Researcher: A loop tyrosine stands out at this site on the target, a tyrosine-specific protein phosphatase domain-containing protein from Chloroflexota.

The target sequence is: MKPLPIVESYWVEEGQLLAGEYPAGYDAETSRRRLEAFLEAGIRTFINLTQPHELPAYEGILKDLAQVYDVELLHRRFAIRDHSVPSSQTMTEILDAIDESIQNGSPAYVHCWGGVGRTGMVVGCYLVRKGFEPEEALRRVADLYQTRVKIQAYFLPTSPETPEQFDFVRNWWEDAPSGRRPRYCEG

The starting 63-residue minibinder is: MKSIDELVEEFLDKIPVLPPEKKERVKEVARKREAEVMAASEGDRLRELIFIANWIYEGYDPV

In silico complex, binder last:
């Protein structure tokens, strides 16, 4: 099993969907090294939940890395205000983008700033789409968030972060191929 | 208003997993980034410090 690219990350689906902290930082050289670690882990699509200017942009570094390593890299932004929730339409678009990426052989990394609030909410909704009951999805997110020693956990013990974000996952519902939520999740 | 040094000390006191040498590096990086850390809202300031600490803990420190 390959090591995680950064400590504040976790596989939602091994080799297909990773979630966590903002992958780059303020120092360009070190940001490049961190992004290379994501490529080594197989990530090819970055789903960015931050608003513009929240943190230094890393798209330029990805463009350079794509050229150097002769790979296709995608960056897609679905901005969600920090500590808040998106519209139902935006969440659907995020989940569709993740599914499309995986289906196209492009393992995805979904992130916000800390990988806690907005990211945990998206992962929760993703799991509901895949057949988890909402409370099962939330328990799974909590377990994934706490599987490693995390500095964030001393300050931010739960994922997602706000009551509104938890409730968004609890109320997430889509018209699935079976027409409703999977029956085994109806408890 | 607390200084950068006071804020970083209070932050590091809550993180037993970080060894002393890495705590010192967090202080050094936070001082270099004082403008960003001090300009942030209180909530964003905590995230700035967590981000720095994660980077140092992971060994992505620009040494």
């Amino acid at each position: 099993m390959k090591p995680l690219p950064i400590v504040e990350s976790y596989w939602v689906e091994e080799g297909q969907l990773l979630a966590g902290e903002y992958p780059a930082g303020y120092d360009a050289e070190t940001s490049r090294r961190r992004l290379e670690a994501f490529l080594e882990a197989g990530i090819r699509t970055f789903i960015n939940l931050t608003q513009p200017h929240e943190l230094p942009a890393y798209e330029g570094i990805l463009k350079d890395l794509a050229q150097v390593y002769d790979v296709e890299l995608l960056h897609r932004r679905f901005a969600i205000r920090d500590h808040s929730v998106p519209s139902s339409q935006t969440m659907t678009e995020i989940l569709d983008a993740i599914d499309e990426s995986i289906q196209n052989g492009s393992p995805a990394y979904v992130h916000c700033w800390g990988g806690v609030g907005r990211t945990g909410m998206v992962v929760g909704c993703y799991l509901v789409r895949k057949g988890f009951e909402p409370e099962e999805a939330l328990r799974r997110v909590a377990d994934l968030y706490q599987t490693r020693v995390k500095i964030q956990a001393y300050f931010l013990p739960t994922s997602p972060e706000t009551p509104e974000q938890f409730d968004f996952v609890r109320n997430w519902w889509e018209d699935a191929p079976s027409g409703r939520r999977p029956r085994y999740c109806e408890g | 208003m607390k200084s950068i040094d006071e804020l970083v000390e209070e932050f590091l006191d809550k993180i037993p997993v970080l060894p002393p040498e890495k705590k010192e590096r967090v202080k050094e990086v936070a001082r270099k980034r004082e403008a960003e850390v001090m300009a942030a809202s209180e909530g964003d300031r905590l995230r700035e410090l967590i981000f720095i600490a994660n980077w140092i803990y992971e060994g992505y420190d620009p040494v």

Modeller: The structures and binding changes here are all computational predictions, not observations.

Researcher: Binder F11 touches target F155, and binder I50 touches Q152 and F155. What is expected of F11L with I50V?

Modeller: Binding is likely impaired, so the starting design remains the parent. No reliable pose emerges, though both smaller side chains may cover F155 less well.

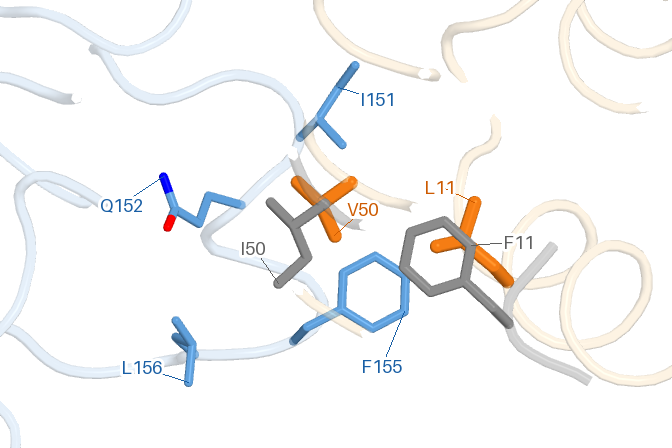
Binder mutations I50V and F11L near target Q152 and F155, with old side chains gray, new ones orange and target residues blue. In every panel, a dashed line is a polar contact in that particular model; the discussion ignores those that don't recur across predictions.

Researcher: Binder K14 rests on target F155, while binder R47 meets W113 and forms salt bridges with D82 and E161. Is binding preserved with K14M and R47T?

Modeller: No, predicted binding is greatly reduced, and the parent stays. The pose is uncertain. Losing arginine's salt bridges is a plausible cause, but K14M could contribute.

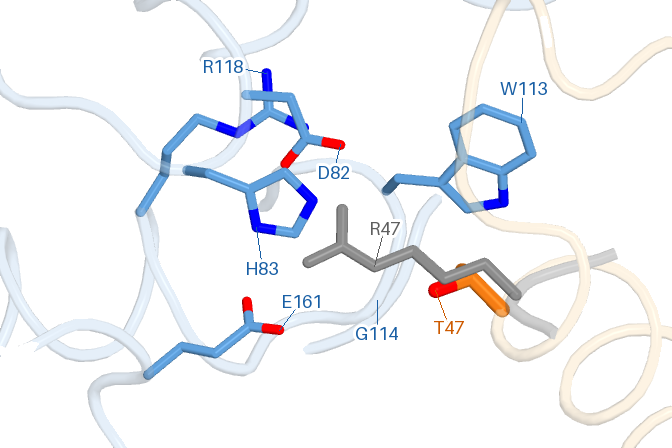
R47T with target D82, W113 and E161.

Researcher: Binder loop residue I15 touches target I151 and F155, and W55 on binder helix 3 covers G25, Y26, T30 and R34. Does I15Q with W55M hold on more tightly?

Modeller: Yes, in the prediction, and this becomes the parent. Q15 only grazes I151, Q152 and F155, while M55 keeps Y26, T30 and R34. Flexible methionine may fit better than a rigid indole, though this design alone cannot separate the mutations.

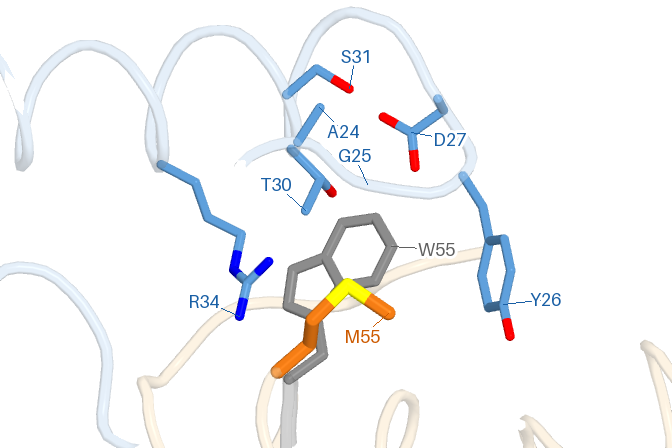
W55M with target G25, Y26, T30 and R34.

Researcher: Q15I reverses the mutation at that lightly touching position. Is it expected to bind better or worse than the parent?

Modeller: Better; predicted binding improves, and Q15I is kept. Isoleucine settles against target I151 and F155, which probably prefer a hydrophobic neighbour. The new parent differs from the start only by W55M, so methionine earns credit of its own.

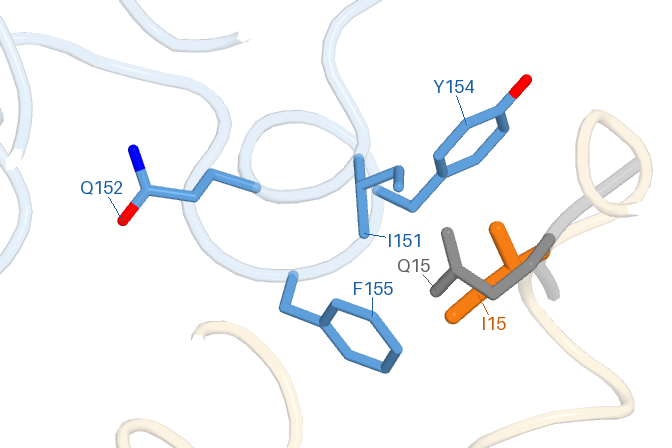
Q15I with target I151 and F155.

Researcher: On binder helix 3, N54 hydrogen-bonds to target E21. Binder E58 bonds to the V7 backbone and pairs with R34, though it lies near the like-charged E21. Do N54L and E58R push predicted affinity up or down?

Modeller: Far down, so neither is kept. There is no trustworthy pose, but leucine cannot supply that hydrogen bond, and arginine might repel R34.

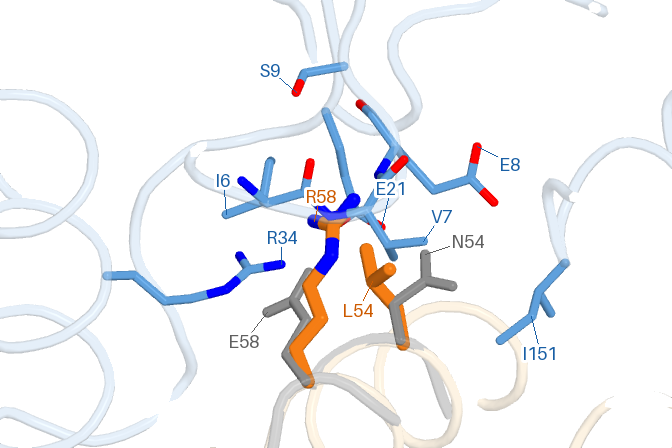
E58R and N54L laid onto the earlier design's pose, near target V7, E21 and R34.

Researcher: Binder E48, also on helix 3, hydrogen-bonds to target Y26, the loop tyrosine, and touches W113. Does E48L favour or disfavour complex formation?

Modeller: Formation is predicted to be disfavoured, and the parent stands. Leucine touches both rings but loses the hydrogen bond, and binder F51 loses target Y22 and L55. Hydrophobic contact alone seems insufficient here.

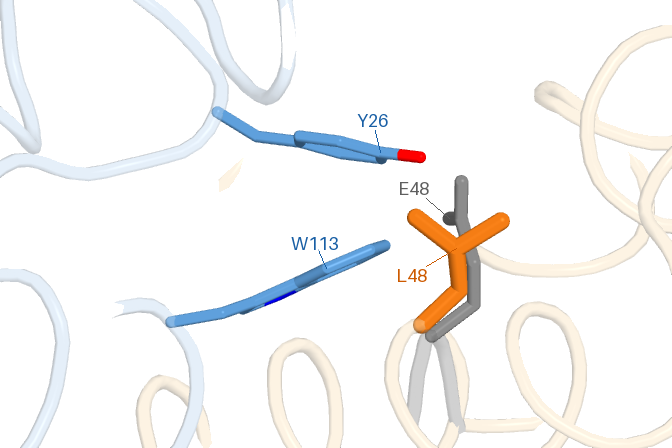
E48L with target Y26 and W113.

Researcher: E58Y replaces the binder glutamate that meets target I6, V7 and R34. What is the expected result?

Modeller: Binding is likely much impaired, so E58 stays. Without a dependable pose, I can only infer that the site needs the carboxylate's salt bridge and backbone hydrogen bond, or has little room for a ring.

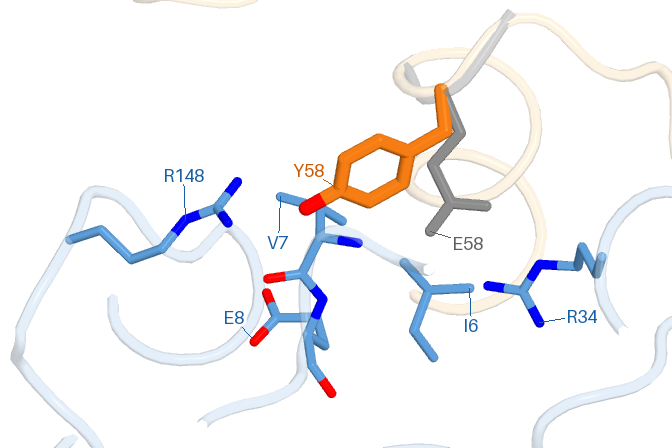
E58Y laid onto the earlier design's pose, near target I6, V7 and R34.

Researcher: Binder G43, early in helix 3, has no steady contact, and binder E48 meets target Y26 and W113. Is binding preserved with G43Y and E48H?

Modeller: Preserved and improved, by prediction, making this the parent. Y43 reaches target H83 and L156 and hydrogen-bonds to E161. H48 keeps the Y26 hydrogen bond while lying against both rings. Binder R47 also gains a hydrogen bond to target Q152, and binder E36 reaches Y26. Both new residues combine a ring with a polar group, so either could be responsible.

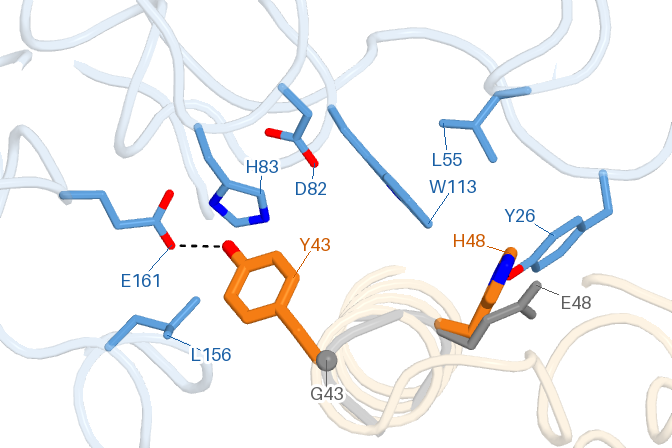
E48H and G43Y with target Y26, H83, W113, L156 and E161.

Researcher: R33 on binder helix 2 touches target Y26, and binder Y43 spans H83, L156 and E161. Does R33K with Y43Q grip more tightly?

Modeller: Seemingly not; the modelled grip loosens, and both are dropped. K33 still touches Y26, and Q43 hydrogen-bonds to H83 but misses L156 and E161. Glutamine's shorter reach may explain it, though R33K could share the blame.

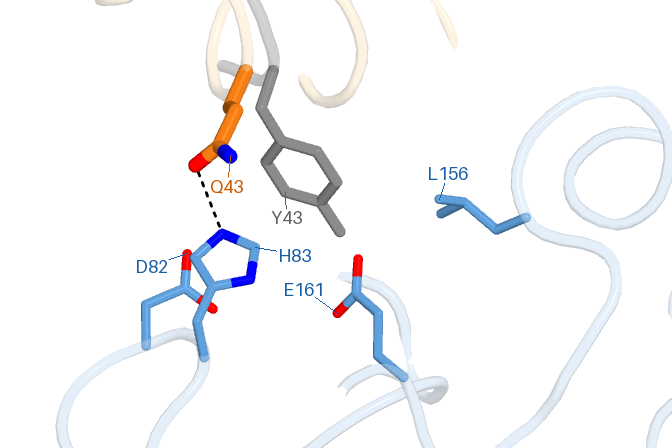
Y43Q with target H83, L156 and E161.

Researcher: Binder E36, on helix 2, leans on target Y26, and binder L46, on helix 3, leans on F155. Is E36P with L46A better or worse?

Modeller: Worse; predicted binding drops, and the parent stays. Neither new residue keeps a steady contact. Alanine is probably too short, and proline may also disturb its helix.

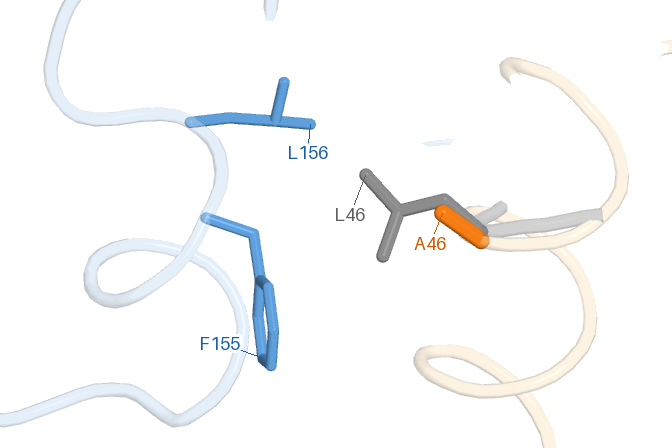
L46A with target F155 and L156.

Researcher: Binder L46 and I50 share target F155, and I50 also meets Q152. Which way do L46N and I50V move predicted affinity?

Modeller: Down, so neither carries forward. Both still touch F155, and V50 adds I151, but binder Y43 loses target L156 and E161. A polar residue and a smaller one may seal this hydrophobic patch less well.

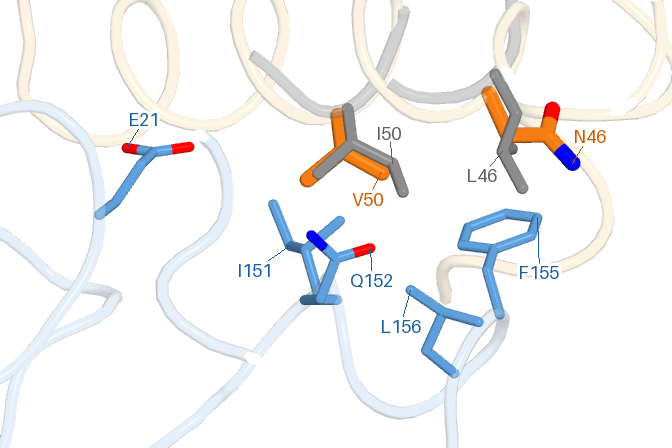
I50V and L46N with target I151, Q152 and F155.

Researcher: Binder I50 sits against target Q152 and F155, and binder M55 against G25, Y26, T30 and R34. Do I50L and M55Q favour the complex?

Modeller: They are predicted to disfavour it, leaving the parent unchanged. L50 keeps the same partners. Q55 hydrogen-bonds to the Y26 backbone but no longer nestles against G25 and Y26. Either that trade or leucine's different branching could be the cost.

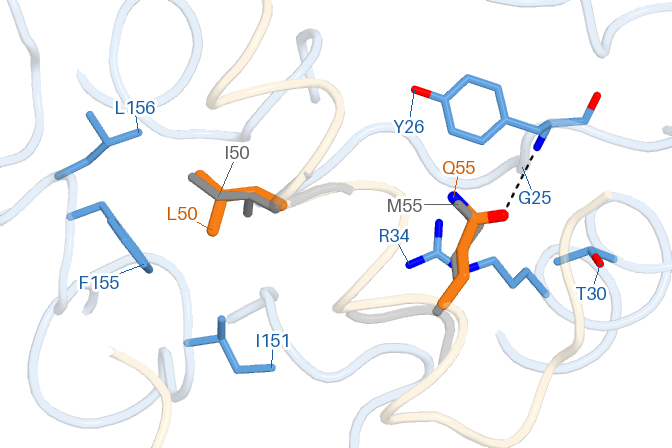
M55Q and I50L with target Y26, T30, R34 and F155.

Researcher: Binder R33 touches target Y26, while binder N54 touches V7 and hydrogen-bonds to E21. What is expected of R33W with N54S?

Modeller: Binding is likely impaired, and the parent holds. W33 still meets Y26, and S54 keeps the E21 bond but loses V7. Binder E36 and Y60 also lose target Y26 and T30, respectively. Serine may underfill its space, or tryptophan may crowd its neighbours.

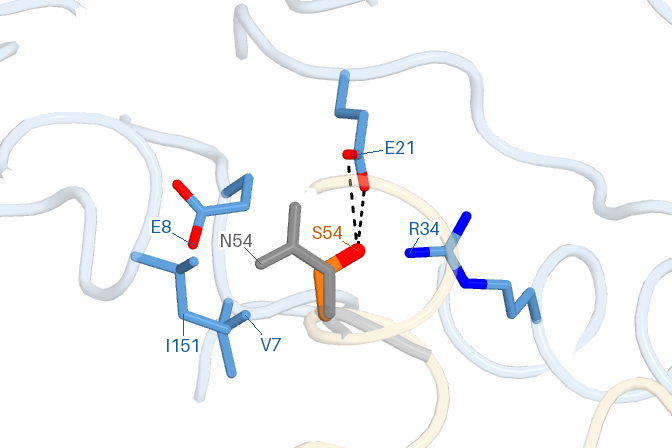
N54S with target V7, E8 and E21.

Researcher: Binder Y43 engages target H83, L156 and E161, and binder M55 covers G25, Y26, T30 and R34. Is binding preserved with Y43I and M55W?

Modeller: No, it is predicted to fall sharply, so both are discarded. I43 merely brushes H83. W55 adds target A24 and S31 but leaves Y26. The result fits the earlier preference for methionine, and losing tyrosine's reach and hydroxyl probably adds to it.

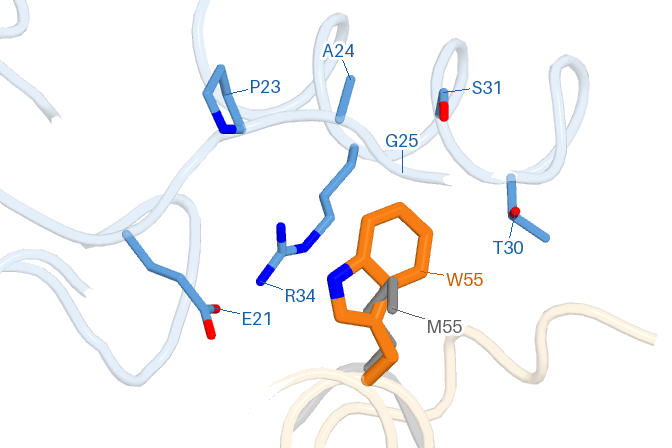
M55W with target A24, G25, T30, S31 and R34.

Researcher: Midway along binder helix 3, F51 sits among target E21, Y22, G25, Y26 and L55, and its neighbour I52 touches Y26. Does F51R with I52M hold on more tightly?

Modeller: Seemingly not; the computed grip loosens greatly, and the parent stays. M52 keeps Y26. R51 bonds to the target's A24 backbone and touches Y26, L55 and W113, but lies near R34. Repulsion and the loss of a well-fitted ring are plausible causes, although F51R is not isolated.

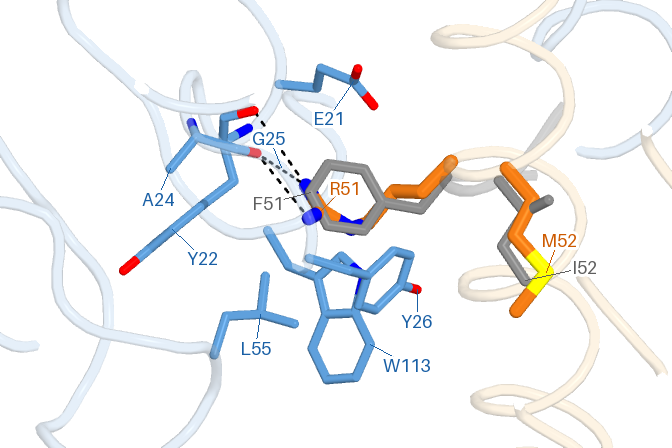
F51R and I52M with target Y22, A24, Y26, L55 and W113.

Researcher: Which design is best overall?

Modeller: The one carrying G43Y, E48H and W55M. It is predicted to bind far better than the start, with a confidently modelled interface.

Its sequence is: MKSIDELVEEFLDKIPVLPPEKKERVKEVARKREAEVMAASEYDRLRHLIFIANMIYEGYDPV

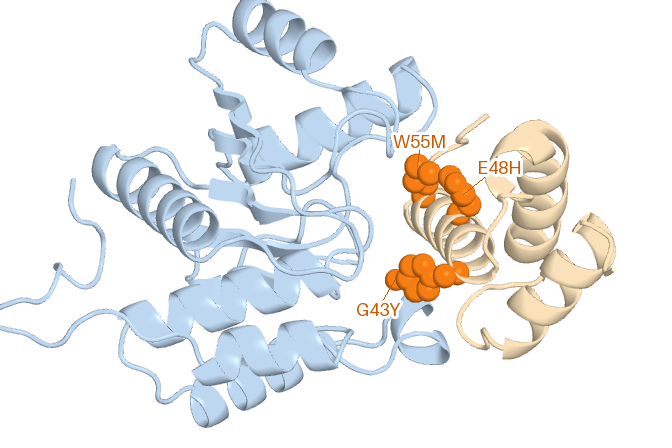
The whole final complex, with the target pale blue, the binder pale orange and side chains that differ from the start as orange spheres.

Researcher: What does this target want from a binder?

Modeller: The predictions favour an interface carried mainly by binder helix 3. Around target Y26, they favour a hydrogen-bonding ring at binder position 48, phenylalanine at 51 and flexible, nonpolar methionine at 55. Target I151 and F155 suit substantial hydrophobic side chains at binder 11, 15, 46 and 50. The polar anchors are binder Y43 facing target E161, binder R47 and N54 facing E21, and binder E58 facing R34 and the V7 backbone.

The clearest things to avoid are glutamine at 15, leucine at 48, tryptophan at 55 and tyrosine at 58. With less certainty, because the mutations come in pairs, the predictions also argue against trimming the hydrophobic cover of F155, shortening the polar anchors, putting proline in helix 2 or placing positive charge near target R34.